# An antibody Fv against the PpiC domain of PpiD

A methionine on a helix marks this site on the PpiC domain of PpiD, a periplasmic chaperone from Haemophilus ducreyi. A short loop links that helix to the preceding one. Every structure and binding effect described here is inferred by computation, and none is observed.

Target: KGETHLAHIQLANEEKAKQVAEALKQGTDFAMLANDTSTDSLSAQQGGDLGWTKAGIFPEIFEQTANALAINEVSEPVKVDNNYHIIKVLD

Starting Fv: VH: QVQLVQSGAEVKKPGASVKVSCKASGYSITYQENNWVRQAPGQGLEWMGWIIPGLDLINYAQKVQGRVTMTADTSTSTAYMDLRSLRSDDTAVYYCARFPGKGRYAEAYGKDVWGQGTTVTVSS VL: DIVMTQTPLSLSVTPGQPASISCKSSQSLLDRDGYSQLYWYLQKPGQPPQLLIYEASNRLSGVPDRFSGSGSGTDFTLKISRVEAEDVGIYYCMQRVQSPYTFGQGTKVEIK

Numbering is sequential along each chain. Binder residues are labelled heavy or light, and all others belong to the target. Each round builds on the running best, initially the starting Fv.

## 1. Heavy G101P

Consider heavy G101P, at a CDR-H3 glycine that grazes target G27. Relative to the running best, predicted affinity is neither raised nor lowered. The proline rests against G27 while light D33 leaves N72, so gain and loss may cancel. The swap is not kept.

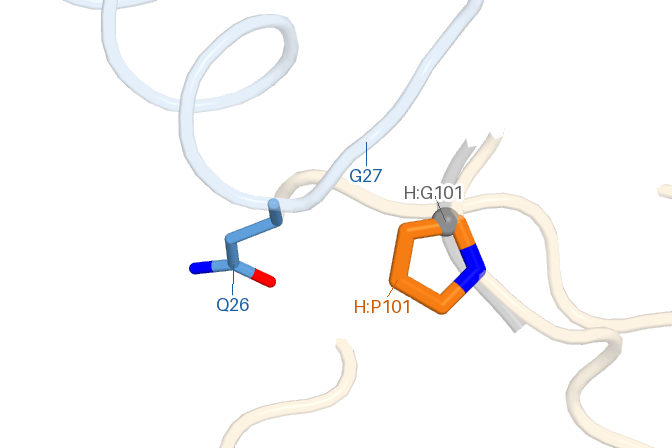
Heavy G101P near target Q26 and G27, with the old side chain gray, the new one orange and the target blue. The close-ups each come from a single predicted structure, whose polar contacts are dashed; only those that persist from model to model count as bonds in the text.

## 2. Heavy L57I

Heavy L57I alters a CDR-H2 leucine lying against target D36. As a result, modelled affinity is neither gained nor lost. The isoleucine contacts M32 instead, and light R32 gains a salt bridge with D49. Either similarly sized side chain seems to fit, and leucine stays.

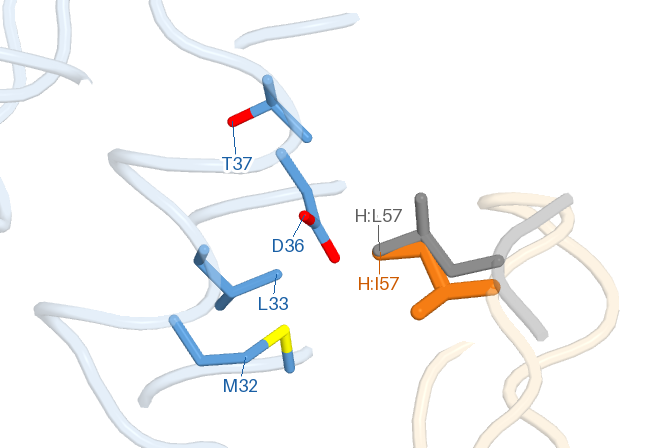
Heavy L57I with target M32, L33, D36 and T37.

## 3. Heavy W50L

Heavy W50L replaces the CDR-H2 tryptophan that covers target M32. Predicted affinity following the swap turns out much lower, and the complex cannot be modelled reliably. Methionine packs well against aromatic rings, and leucine probably cannot replace that broad face.

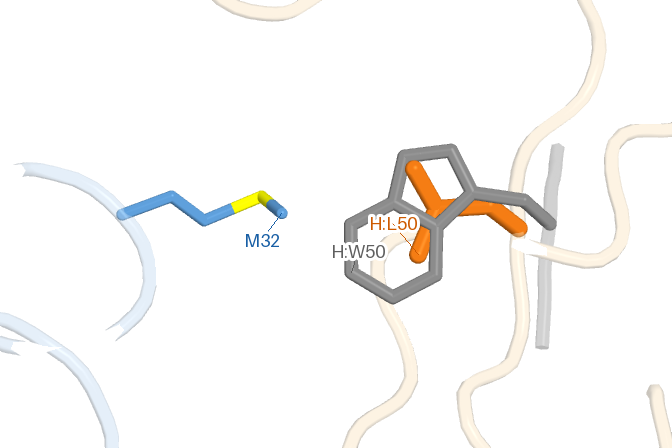
Heavy W50L beside target M32.

## 4. Heavy G54L

Heavy G54L adds a side chain to a CDR-H2 glycine that just reaches target Q19. The variant's computed interaction loses a great deal of strength against the running best. No dependable binding arrangement emerges. The loop may need a backbone shape that glycine adopts easily.

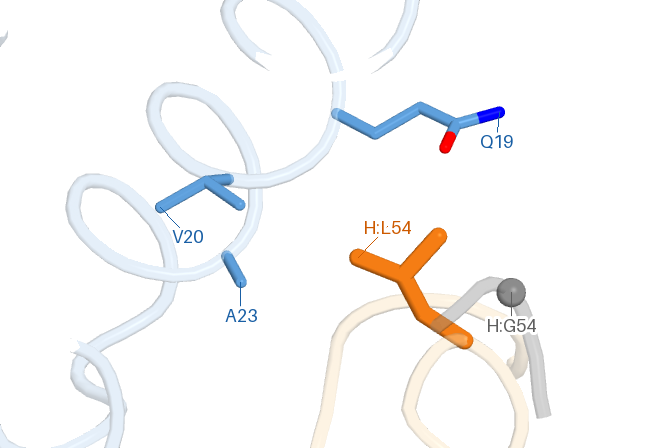
Heavy G54L near target Q19, V20 and A23.

## 5. Heavy I52L

Consider heavy I52L, at a CDR-H2 residue in faint contact with target T28 and M32. Predicted affinity is raised, and this becomes the running best. The leucine lightly brushes A23 and T28, while heavy Y105 now lies against V74 and hydrogen-bonds to its backbone. Moving the side chain's branch point may let the binder settle differently.

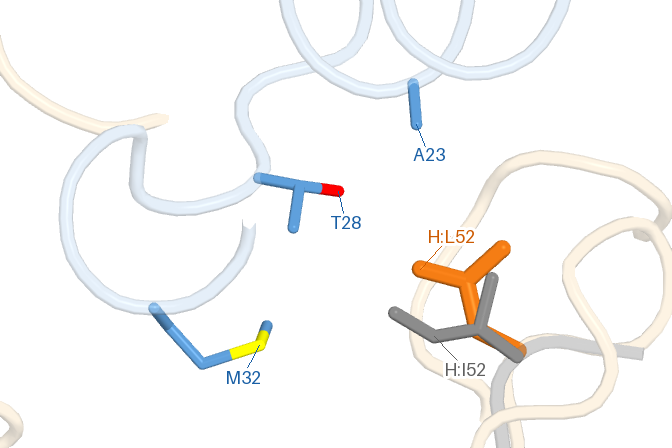
Heavy I52L among target A23, T28 and M32.

## 6. Heavy G54L, heavy K102N and light R32L

This round combines heavy G54L, heavy K102N and light R32L. The glycine skims target Q19, the CDR-H3 lysine pairs with D29, and the CDR-L1 arginine binds D49 and the Q46 backbone. As a result of the swaps, much predicted affinity is lost.

Heavy L54 meets Q19, E22 and A23, as heavy Y31 loses Q19 and A23. Heavy N102 hydrogen-bonds to G27 and D29, and light L32 trades polar bonds for packing with A31 and L90. Heavy G54L is damaging alone, so it could account for the drop.

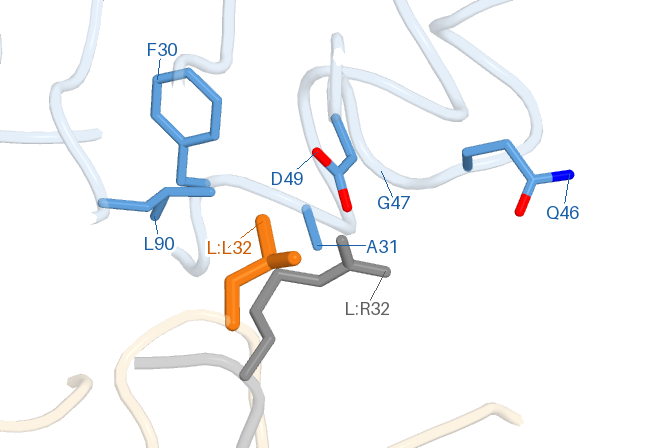
Light R32L with target A31, Q46, D49, L90 and their neighbours.

## 7. Heavy Y31K, R104A and Y105F

Heavy Y31K removes a CDR-H1 ring from target Q19, E22 and A23. In CDR-H3, heavy R104A shortens a residue against N72 and E73, and heavy Y105F removes the hydroxyl of the tyrosine at V74. Computed affinity turns out far lower, with no trustworthy placement of the Fv. Weakening separate patches at once may be too much, but no swap is isolated.

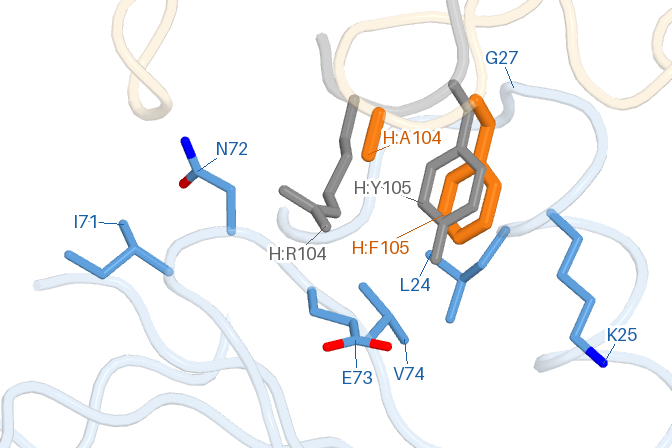
Heavy Y105F and R104A near target K25, N72, E73 and V74.

## 8. Heavy Y31F, L55F and G101L

Heavy Y31F changes the ring on target Q19, E22 and A23. Heavy L55F enlarges a CDR-H2 residue on Q19 and V20, and heavy G101L adds bulk close to Q26 and G27. The predicted interaction weakens greatly against the running best. How this variant would sit is uncertain, so crowding is only a possible cause.

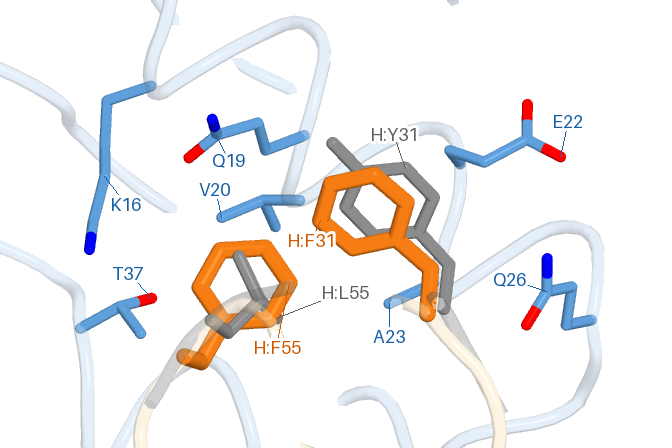
Heavy L55F and Y31F along target Q19, V20, E22 and A23.

## 9. Heavy L55N, R104Y and Y109W

Consider heavy L55N, R104Y and Y109W. The leucine touches target Q19 and V20, the arginine N72 and E73, and the CDR-H3 tyrosine K25 and Q26. Modelled affinity is sharply lowered.

Both new rings extend their contacts, heavy Y104 to A70 and heavy W109 to E22, but heavy N55 moves to L33. Heavy Y31 also loses A23, and light R32 its bond to Q46. Removing nonpolar cover from V20 is a plausible cost, though it is not tested alone.

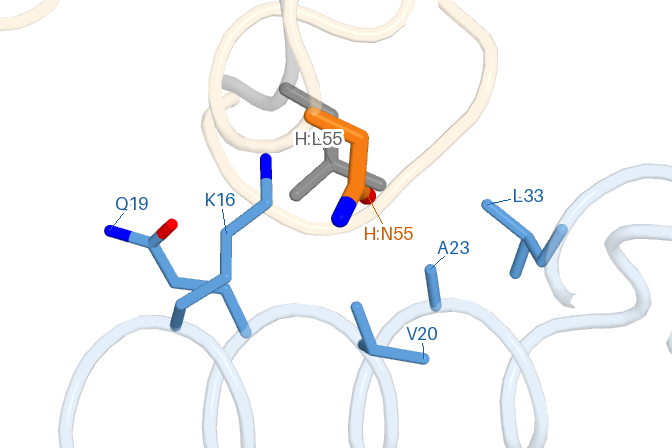
Heavy L55N near target Q19, V20 and L33.

## 10. Heavy Q32H

Heavy Q32H replaces a CDR-H1 glutamine that lies against and hydrogen-bonds to target Q26. As a result, a large amount of predicted affinity is lost. Histidine keeps both interactions, so the local contacts do not explain this. Heavy L55 loses V20 and light R32 loses its Q46 bond, suggesting that the stiffer ring shifts the wider fit.

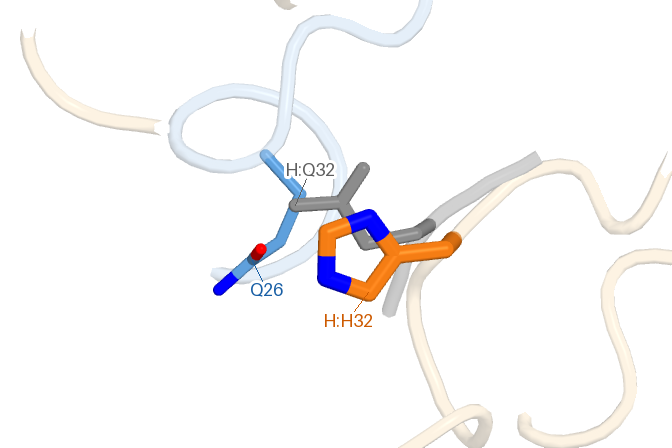
Heavy Q32H beside target Q26.

## 11. Heavy Y31H, Y105V and Y109W

Heavy Y31H, Y105V and Y109W replace the tyrosines at target Q19, E22 and A23, at V74, and at K25 and Q26, respectively. Computed affinity turns out essentially unchanged, and the running best stands.

Heavy H31 stays on Q19 and E22, adding a hydrogen bond to Q19, while heavy V105 and W109 make no lasting contact. Heavy E107 gains a backbone bond with K25 but nears the like charge of E22. These changes may offset one another.

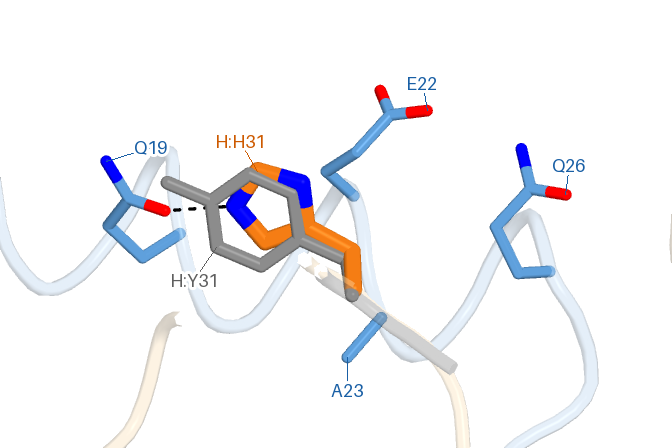
Heavy Y31H with target Q19, E22, A23 and Q26.

## 12. Heavy Y31F, heavy W50Y and light D33Q

Heavy Y31F alters the ring on target Q19, E22 and A23, and heavy W50Y shrinks the one on M32. Light D33Q neutralizes a CDR-L1 aspartate that contacts N72 and pairs with K88. The predicted interaction loses much of its strength, and the modelling settles on no credible complex. Reduced cover on M32 would agree with round 3, but the other swaps may contribute.

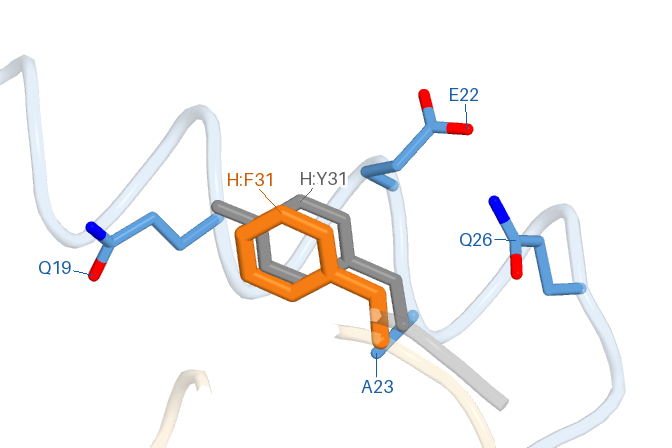
Heavy Y31F against target Q19, E22, A23 and Q26.

## 13. Heavy K102T

Consider heavy K102T, at the lysine that forms a salt bridge with target D29. Predicted affinity is neither raised nor lowered, and the swap is set aside. Threonine hydrogen-bonds to the G27 backbone, heavy Y105 lets go of V74, and light D31 approaches the like-charged D29. The salt bridge appears replaceable.

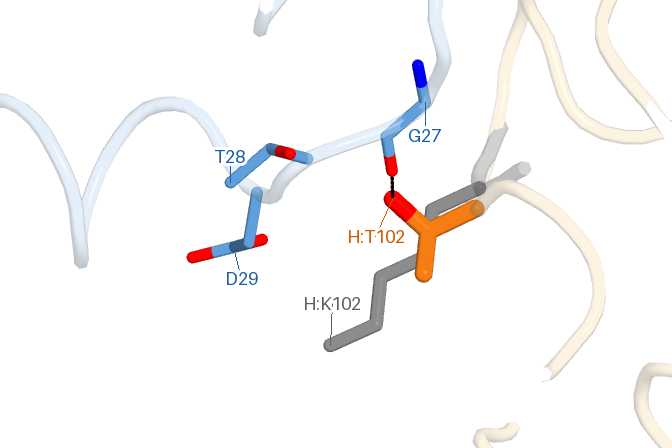
Heavy K102T by target G27, T28 and D29.

## 14. Heavy L57W

Heavy L57W puts a large ring in place of the leucine on target D36. As a result, modelled affinity falls steeply, and the binding mode is left unresolved. Since isoleucine is tolerated here, tryptophan is probably too bulky.

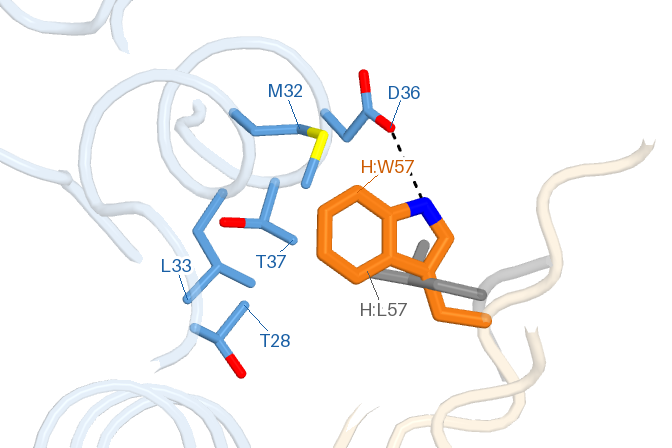
Heavy L57W near target T28, M32, L33, D36 and T37.

## 15. Heavy K102Q

Heavy K102Q puts a neutral amide in place of the lysine paired with target D29. Predicted affinity turns out higher, giving a new running best. Glutamine makes a backbone-to-backbone hydrogen bond with G27, although light D31 again nears D29. Threonine also makes that bond, so the difference may be that glutamine leaves heavy Y105 on V74.

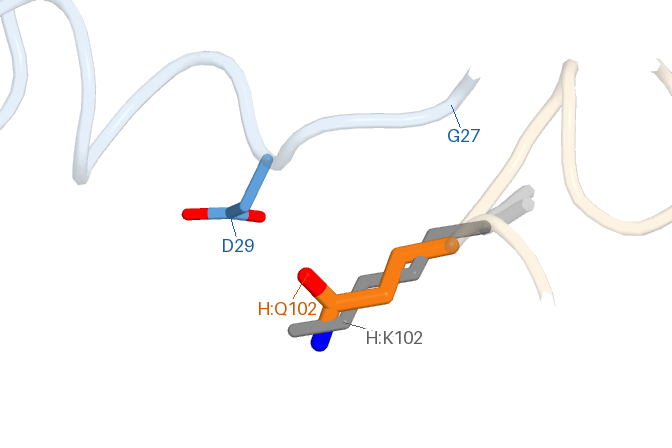
Heavy K102Q with target G27 and D29.

## 16. Heavy G101N, heavy Y105F and light R32E

Heavy G101N changes the glycine skimming target G27, and heavy Y105F the tyrosine bonded to the V74 backbone. Light R32E reverses the charge of the arginine at Q46 and D49. The computed interaction loses strength against the running best.

Heavy N101 rests on G27, heavy F105 lies on L24, K25 and V74 without the hydrogen bond, and light E32 turns to K88 and L90. Heavy R104 also leaves I71, N72 and E73. The new contacts apparently fail to repay the lost ones.

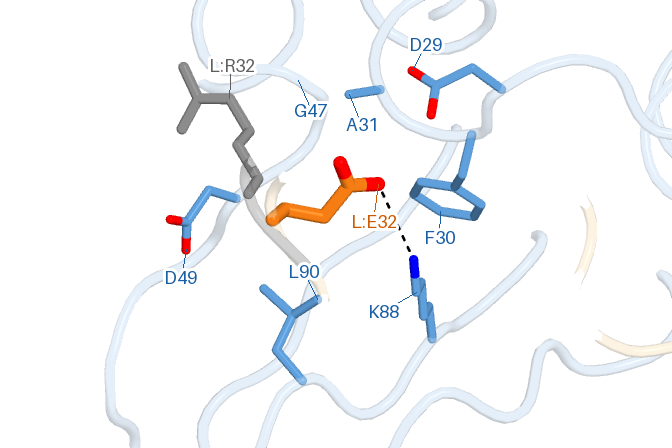
Light R32E with target D49, K88, L90 and nearby residues.

## 17. Heavy G103R, A106S and A108T

Consider heavy G103R, A106S and A108T, all in CDR-H3. Of the old residues, only heavy A108 reaches the target, grazing K25. Predicted affinity is raised, and the swaps are carried forward together.

Heavy R103 lies across L24, T28 and V74 and hydrogen-bonds to the L24 backbone. Heavy T108 bonds to the Q26 backbone, and heavy S106 skirts L24 through G27. Heavy E107 gains a backbone bond with K25 and heavy E33 a hydrogen bond to T28, while heavy R104 releases I71, N72 and E73. Backbone carbonyls at a helix end often lack partners, which may explain why this group of donors suits the site.

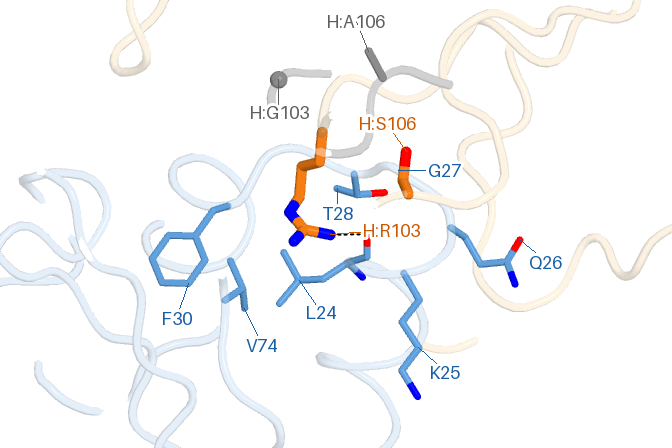
Heavy G103R and A106S around target L24 through T28 and V74.

## 18. Heavy R104K

Heavy R104K exchanges an arginine that now has no stable target contact. As a result, predicted affinity is neither gained nor lost. Lysine also stays clear of the target, and heavy R103 loses its contact with T28. The position seems to contribute little at this stage, and arginine stays.

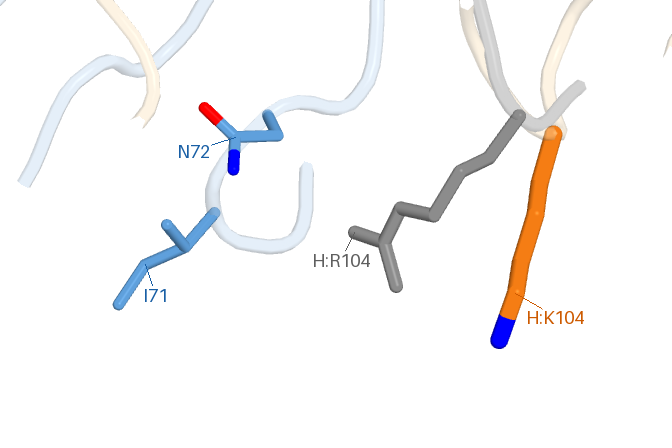
Heavy R104K near target I71 and N72.

## What the target wants

The best design overall comes from round 17 and carries heavy I52L, K102Q, G103R, A106S and A108T. Its predicted binding is far better than that of the starting Fv, with moderate confidence in the modelled interface.

Final Fv: VH: QVQLVQSGAEVKKPGASVKVSCKASGYSITYQENNWVRQAPGQGLEWMGWILPGLDLINYAQKVQGRVTMTADTSTSTAYMDLRSLRSDDTAVYYCARFPGQRRYSETYGKDVWGQGTTVTVSS VL: DIVMTQTPLSLSVTPGQPASISCKSSQSLLDRDGYSQLYWYLQKPGQPPQLLIYEASNRLSGVPDRFSGSGSGTDFTLKISRVEAEDVGIYYCMQRVQSPYTFGQGTKVEIK

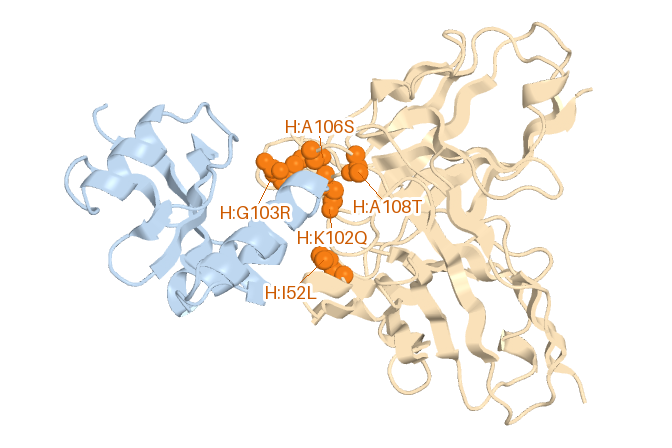
The final complex, with the target pale blue, the binder pale orange and the changed side chains as orange spheres.

The predictions favor hydrogen bonds to the target backbone from L24 to G27, supplied by heavy Q102, R103, E107 and T108. Beside these, heavy Q32 bonds to Q26 and heavy E33 to T28. A salt bridge to D29 appears unnecessary.

On the helices, they favor heavy W50 over M32, a ring at heavy 31 against Q19 and E22, and medium aliphatic side chains at heavy 52, 55 and 57. Light R32 and D33 complement target D49 and K88, though neither is swapped alone.

The clearest predicted losses to avoid come from shrinking heavy W50, adding bulk at heavy G54 or L57, and replacing heavy Q32 with histidine.